# Tuning a nanobody against a YdhG-like domain-containing protein

The target is a YdhG-like domain-containing protein from Alphaproteobacteria.

Target sequence: MGKSQTVEEFLSALSHRRIDDIRALRRILLGVDPGVSERIKWNAPSFCWAGDDRITMRLHPGDRLELILHRGVKTKDASTFRFVDPTGRIEWAAPDRGVVRINDPEADIEELVALAKAWFAATA

Starting nanobody, numbered sequentially rather than by an antibody scheme: EVQLVESGGGLVQAGESLRLSCAASGSISRAILVGWYRQPPGKQREGVAAIILGGSITYAESVKGRFAISKANAKNTVYLQMNSLRPEDTAVYYCKVMNVRDEYWGQGTQVTVSS

Co-folded model of the target and the binder:
Amino acid sequence: MGKSQTVEEFLSALSHRRIDDIRALRRILLGVDPGVSERIKWNAPSFCWAGDDRITMRLHPGDRLELILHRGVKTKDASTFRFVDPTGRIEWAAPDRGVVRINDPEADIEELVALAKAWFAATA
Amino acid sequence: EVQLVESGGGLVQAGESLRLSCAASGSISRAILVGWYRQPPGKQREGVAAIILGGSITYAESVKGRFAISKANAKNTVYLQMNSLRPEDTAVYYCKVMNVRDEYWGQGTQVTVSS
Repeated sequence: MGKSQTVEEFLSALSHRRIDDIRALRRILLGVDPGVSERIKWNAPSFCWAGDDRITMRLHPGDRLELILHRGVKTKDASTFRFVDPTGRIEWAAPDRGVVRINDPEADIEELVALAKAWFAATA
Repeated sequence: EVQLVESGGGLVQAGESLRLSCAASGSISRAILVGWYRQPPGKQREGVAAIILGGSITYAESVKGRFAISKANAKNTVYLQMNSLRPEDTAVYYCKVMNVRDEYWGQGTQVTVSS
């Protein structure tokens, strides 16, 4: 797959069994604030707040659909970073990097909106 | 499919007010976002105000304190009250409704603010 110009172009070319869930999740994340933007990063849809990537989808291998909550490309000092998870669903890989498995984004709309809003605010 | 029809745009003097309306042909109660965006001349479309699922309201910094978004679910209508208008508010204003399956945009209404 070559470099995509837009998330829509990427998704239109994507062969993934859960494409409908991916599209729903994309809309949920964009719907958190009109200032959220999107781009392709790390070969996946990535959602930016305040000029840097903060939530990125993980779509491989297989039918994987996860959200990676992070603070951008470079490692930052996380010794004082604290986040109160409003959902209890984050699996932490580091104090400021977490993974959320997505089973049914339509069923989880309110939780996902609350989580994304909180994460964007904590990492602004 | 939901159709959105904006109204209320026009030409006004700086300092005046306008109220935009966006009538939806279907229910907006399950929308993730209902909101207003604008495209100033020669610039990209930008967010102005939105009501998010759960009732939270956000505003662009440039309009905070001057603009107010509201909705009437019984009428499937979203409003934007625009007070203390400035020439830099000149733009085509678009209504947006987004749910998990689809997003819908109106055709836009022109707002022109003269000095």

All structures and outcomes here come from comparing computed models, not from measurements.

## Round 1: Ile32Tyr

Hypothetically, would Ile32Tyr in CDR1 make this binder worse or better at binding the target?

Prediction: Far worse.

The binder's Ile32 rests against target Arg27, Ile28 and Gly31. With tyrosine, no reliable binding pose emerges, perhaps because the large ring cannot fit against this helix. The starting design remains the running best.

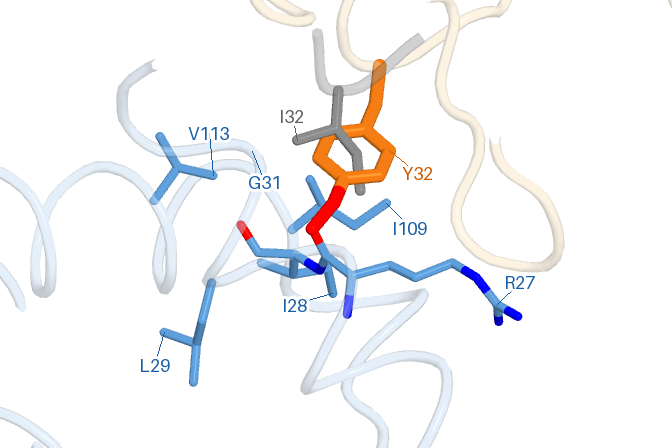
Ile32Tyr, with the old side chain gray, the new one orange and target residues, including Arg27, Ile28 and Gly31, blue. These views use one predicted model apiece and draw its polar contacts as dashes; the text counts only contacts that most of the models share.

## Round 2: Val100His

What is Val100His in CDR3 likely to do to binding?

Prediction: Likely little, so valine stays.

Val100 touches target Ile28, Glu106 and Ile109, and its backbone hydrogen-bonds to Arg27. Histidine loses that bond and trades Ile28 for Ala24, while binder Ile32 gains contact with target Ile109. The gains and losses may cancel.

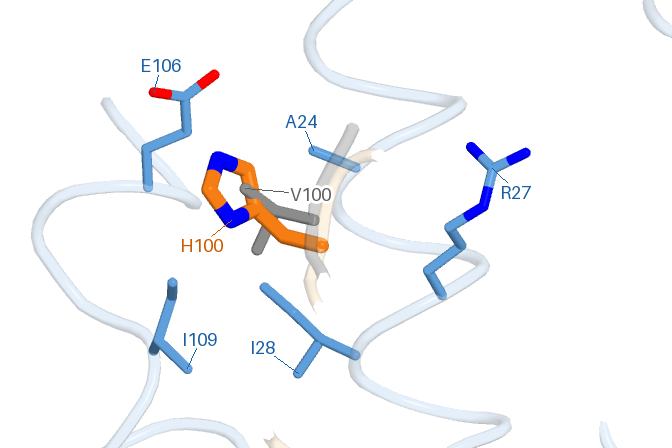
Val100His beside target Ala24, Arg27, Ile28, Glu106 and Ile109.

## Round 3: Asp102Val

Is complex formation favored or disfavored by Asp102Val in CDR3?

Prediction: Neither; it is essentially unaffected.

Both side chains only graze target Arg27, which suggests that the negative charge contributes little here. Aspartate is retained.

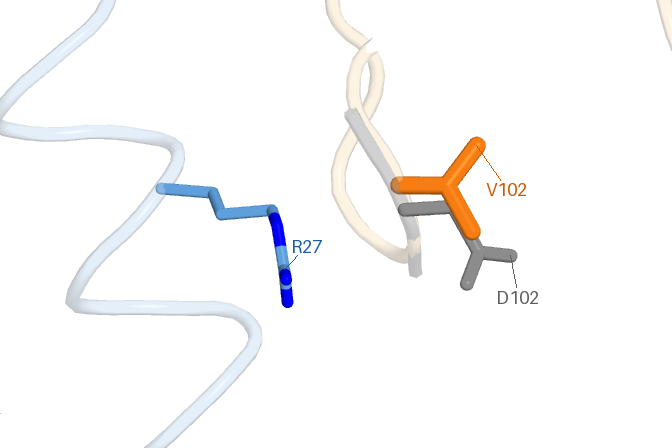
Asp102Val near target Arg27.

## Round 4: Leu33Ile

Does Leu33Ile in CDR1 bring about stronger binding than that of the running best?

Prediction: No; binding roughly matches it, and leucine stays.

Leu33 lies against target Gly31 and Pro34, whereas isoleucine finds no lasting contact. The binder shifts, pulling its Ile32 off Gly31 and its Tyr37 and Ala50 off Pro34. In apparent compensation, binder Arg30 hydrogen-bonds to the backbone of target Glu106, touches Ile109 and forms a salt bridge with Glu110.

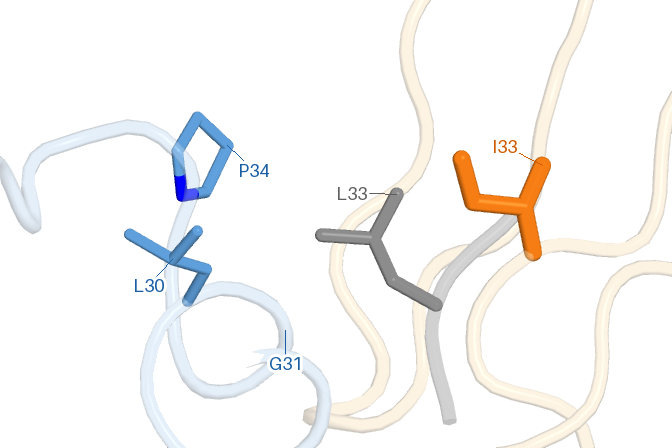
Leu33Ile with target Leu30, Gly31 and Pro34.

## Round 5: Ile32Leu

Can you tell whether the CDR1 variant Ile32Leu binds more tightly or more loosely than the running best?

Prediction: More tightly, and the substitution is carried forward.

Leucine still meets target Arg27 and Ile28 but leaves Gly31, so the contacts alone do not explain the gain. Branching farther from the backbone may let it settle more comfortably against the helix, without tyrosine's bulk.

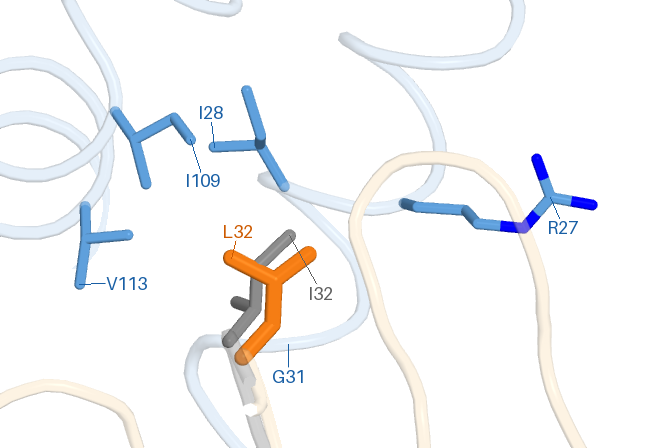
Ile32Leu among target Arg27, Ile28, Gly31, Ile109 and Val113.

## Round 6: Asn99Arg

Suppose you are deciding whether to order the CDR3 variant Asn99Arg. Does it bind better or worse than the running best?

Prediction: Worse; binding drops, so asparagine stays.

Either residue merely brushes target Arg27, leaving no clear cause in the contacts. Repulsion between the two arginines is one possibility.

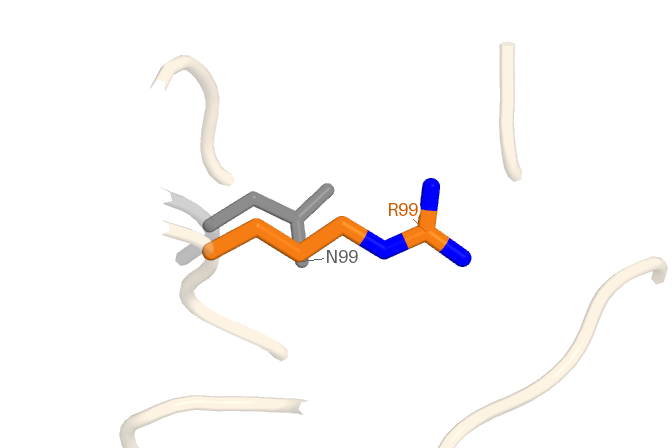
Asn99Arg, with no target residue close enough to be drawn.

## Round 7: Met98Leu

Would Met98Leu in CDR3 make the nanobody worse or better at binding?

Prediction: Better, and Leu98 joins the running best.

Both residues lean on target Arg27 and Leu30, so no new partner accounts for the improvement. Leucine is less flexible than methionine and may cover the same patch while giving up less freedom of motion.

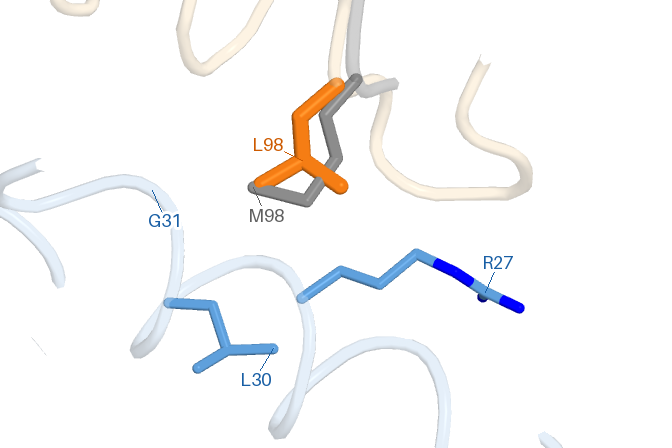
Met98Leu beside target Arg27, Leu30 and Gly31.

## Round 8: Leu33Phe

What is Leu33Phe in CDR1 likely to do to binding?

Prediction: Likely diminish it greatly, so leucine is kept.

Phenylalanine touches target Gly31 and Pro34 just as leucine does, so the partners do not reveal the cause. Since isoleucine, the same size as leucine, is tolerated, the rigid ring may simply be too large.

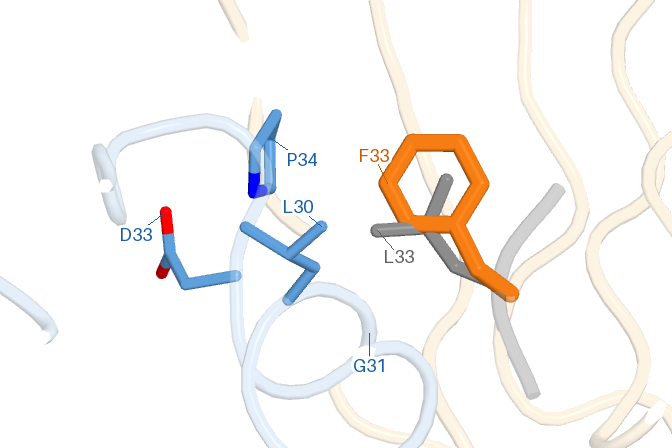
Leu33Phe with target Leu30, Gly31, Asp33 and Pro34.

## Round 9: Val100Ser

Does Val100Ser in CDR3 favor or disfavor complex formation?

Prediction: It strongly disfavors it, and is dropped.

In the running best, Val100 nestles against target Ala24, Glu106 and Ile109. Serine keeps the backbone hydrogen bond to Arg27 and adds a hydrogen bond to Glu106, but loses Ala24 and Ile109. The tolerated histidine reaches both, suggesting that filling this space matters more than hydrogen bonding.

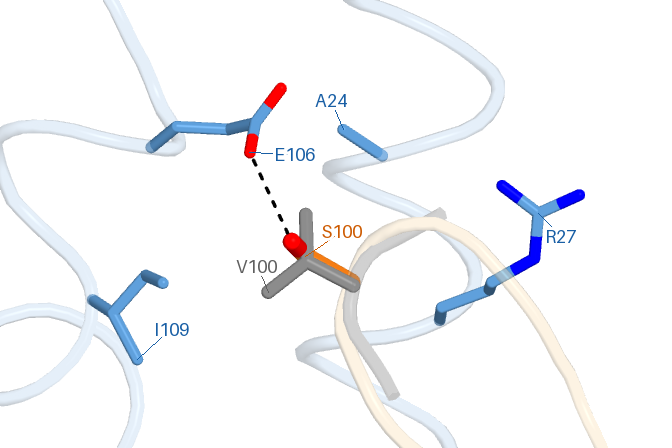
Val100Ser among target Ala24, Arg27, Glu106 and Ile109.

## Round 10: Leu53Arg and Val100Ile

Do Leu53Arg in CDR2 and Val100Ile in CDR3 together bring about stronger binding than that of the running best?

Prediction: Yes, stronger binding results, and both are carried forward.

Leu53 touches target Glu110; arginine adds a salt bridge to it and also reaches Ile109. Ile100 preserves valine's contacts and, being one carbon larger, extends to target Ile28. Either change could help, and this round cannot separate them.

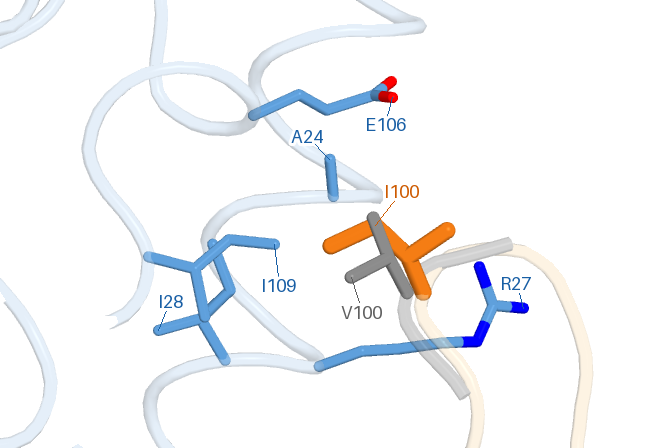
Val100Ile among target Ala24, Arg27, Ile28, Glu106 and Ile109.

## Round 11: Ser56Glu

Would you say the CDR2 variant Ser56Glu binds more tightly or more loosely than the running best?

Prediction: Neither; it binds about as well, and serine stays.

Serine hardly reaches target Lys117, while glutamate lies against it and forms a salt bridge. The cost of drawing both charges out of water may offset their attraction.

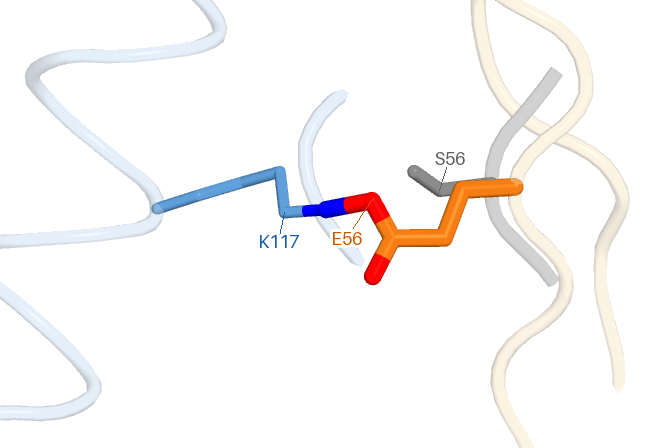
Ser56Glu beside target Lys117.

## Round 12: Thr58Leu

Imagine weighing an order for the CDR2 variant Thr58Leu. Does it bind better or worse than the running best?

Prediction: Worse, so it is not adopted.

Threonine contacts target Asp33, and leucine reaches Pro34 as well. That wider contact probably comes at the price of setting a wholly nonpolar group against the charged aspartate.

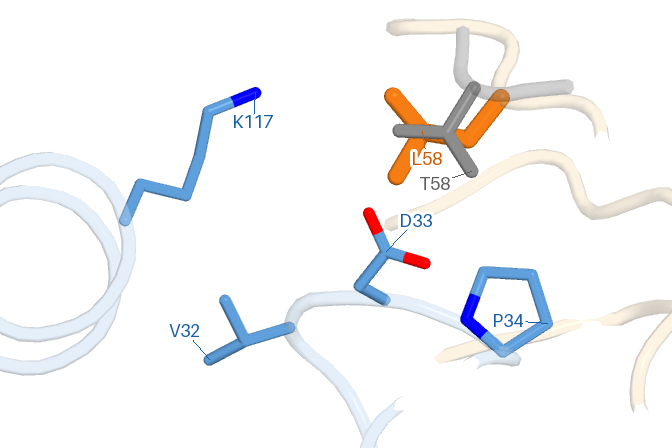
Thr58Leu with target Val32, Asp33, Pro34 and Lys117.

## Round 13: Ser56Asn

Hypothetically, would Ser56Asn in CDR2 make binding worse or better?

Prediction: Neither, and the running best is unchanged.

Asparagine makes fuller contact with target Lys117 than serine does. As with glutamate, engaging this flexible lysine seems to bring little net benefit.

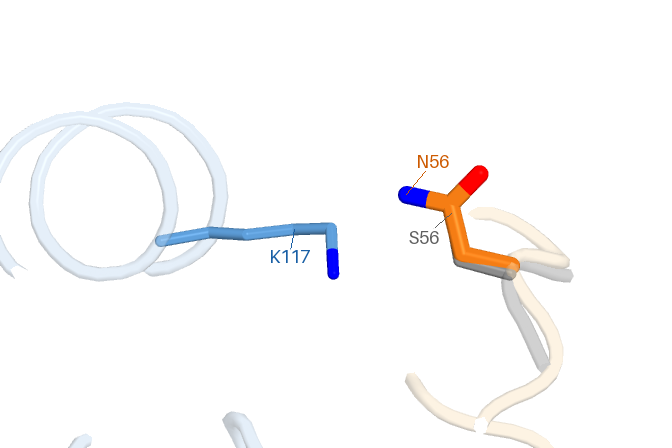
Ser56Asn beside target Lys117.

## Round 14: Arg53Leu

What is Arg53Leu in CDR2 likely to do to binding?

Prediction: Likely diminish it, so arginine stays.

Leucine holds on to target Ile109 but loses Glu110 and the salt bridge. Because binder Ile100 remains in place, this reversal isolates position 53 and shows that arginine contributes, probably through its charge. It does not settle how much Ile100 adds.

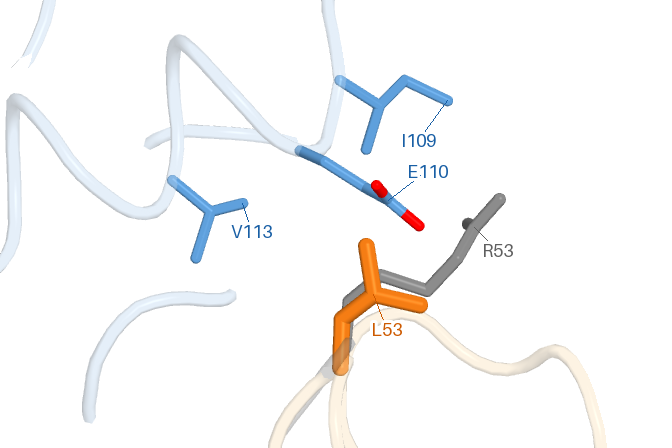
Arg53Leu with target Ile109, Glu110 and Val113.

## Round 15: Ala50Met

Is complex formation favored or disfavored by Ala50Met in CDR2?

Prediction: Heavily disfavored, so alanine is kept.

Alanine's methyl group sits against target Pro34. With methionine, the binder cannot be placed on the target with any certainty, which suggests there is no room for a long side chain.

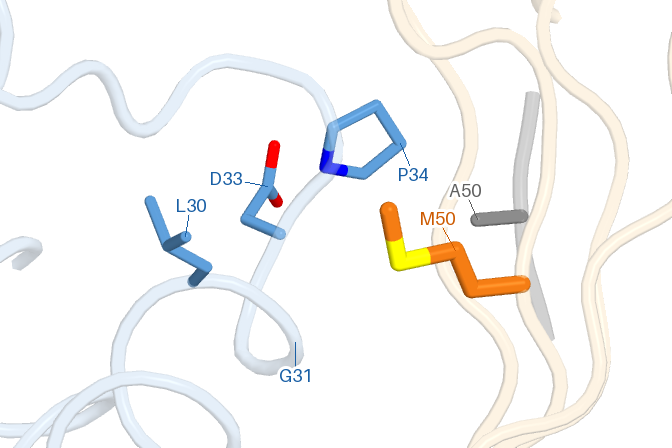
Ala50Met near target Leu30, Gly31, Asp33 and Pro34.

## Round 16: Thr58Arg

Does Thr58Arg in CDR2 bring about stronger binding than that of the running best?

Prediction: Yes, binding strengthens, and the substitution is kept.

Where threonine only touches target Asp33, arginine forms a salt bridge with it and also reaches Pro34, although binder Leu33 loses contact with that proline. Leucine at position 58 reaches the same residues yet fares worse, so the complementary charge is the likely advantage.

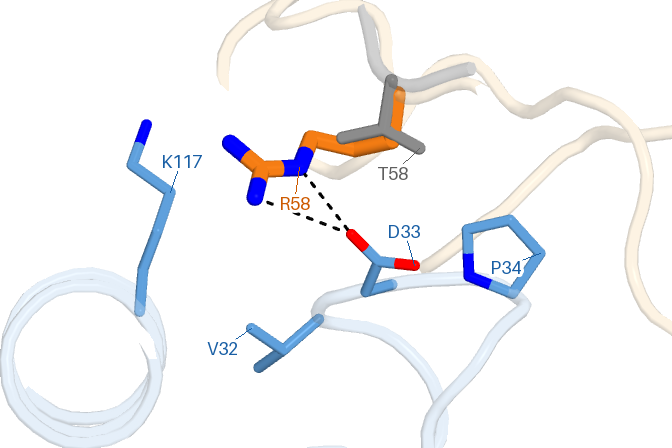
Thr58Arg with target Val32, Asp33, Pro34 and Lys117.

## The resulting design

The overall best design carries Ile32Leu, Leu53Arg, Thr58Arg, Met98Leu and Val100Ile. It is predicted to bind far better than the starting nanobody, with a confidently modelled interface.

Final sequence: EVQLVESGGGLVQAGESLRLSCAASGSISRALLVGWYRQPPGKQREGVAAIIRGGSIRYAESVKGRFAISKANAKNTVYLQMNSLRPEDTAVYYCKVLNIRDEYWGQGTQVTVSS

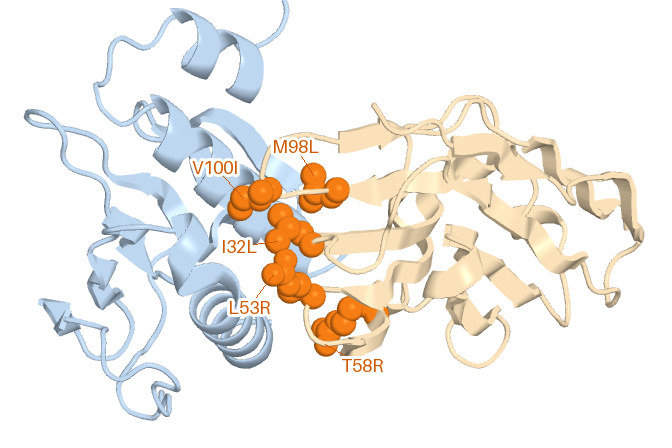
The whole complex, with the target pale blue, the binder pale orange and the side chains that differ from the start as orange spheres.

## What this target wants from a binder

The predictions favor medium-sized aliphatic side chains against the target's helices. Binder Leu32, Leu98 and Ile100 together cover target Ala24, Arg27, Ile28, Leu30 and Ile109.

Around that core, they favor arginines facing acidic residues: binder Arg53 with target Glu110, and binder Arg58 with target Asp33. Binder Arg101 pairs similarly with target Glu106, while binder Tyr37 and Ile52 touch target Pro34 and Val32 respectively, though these three positions are untested. The substitutions tried at binder positions 56 and 102 make little difference.

The predictions disfavor aromatic rings at binder positions 32 and 33, a long side chain in place of Ala50, a small polar one at 100, leucine at 58 and arginine at 99.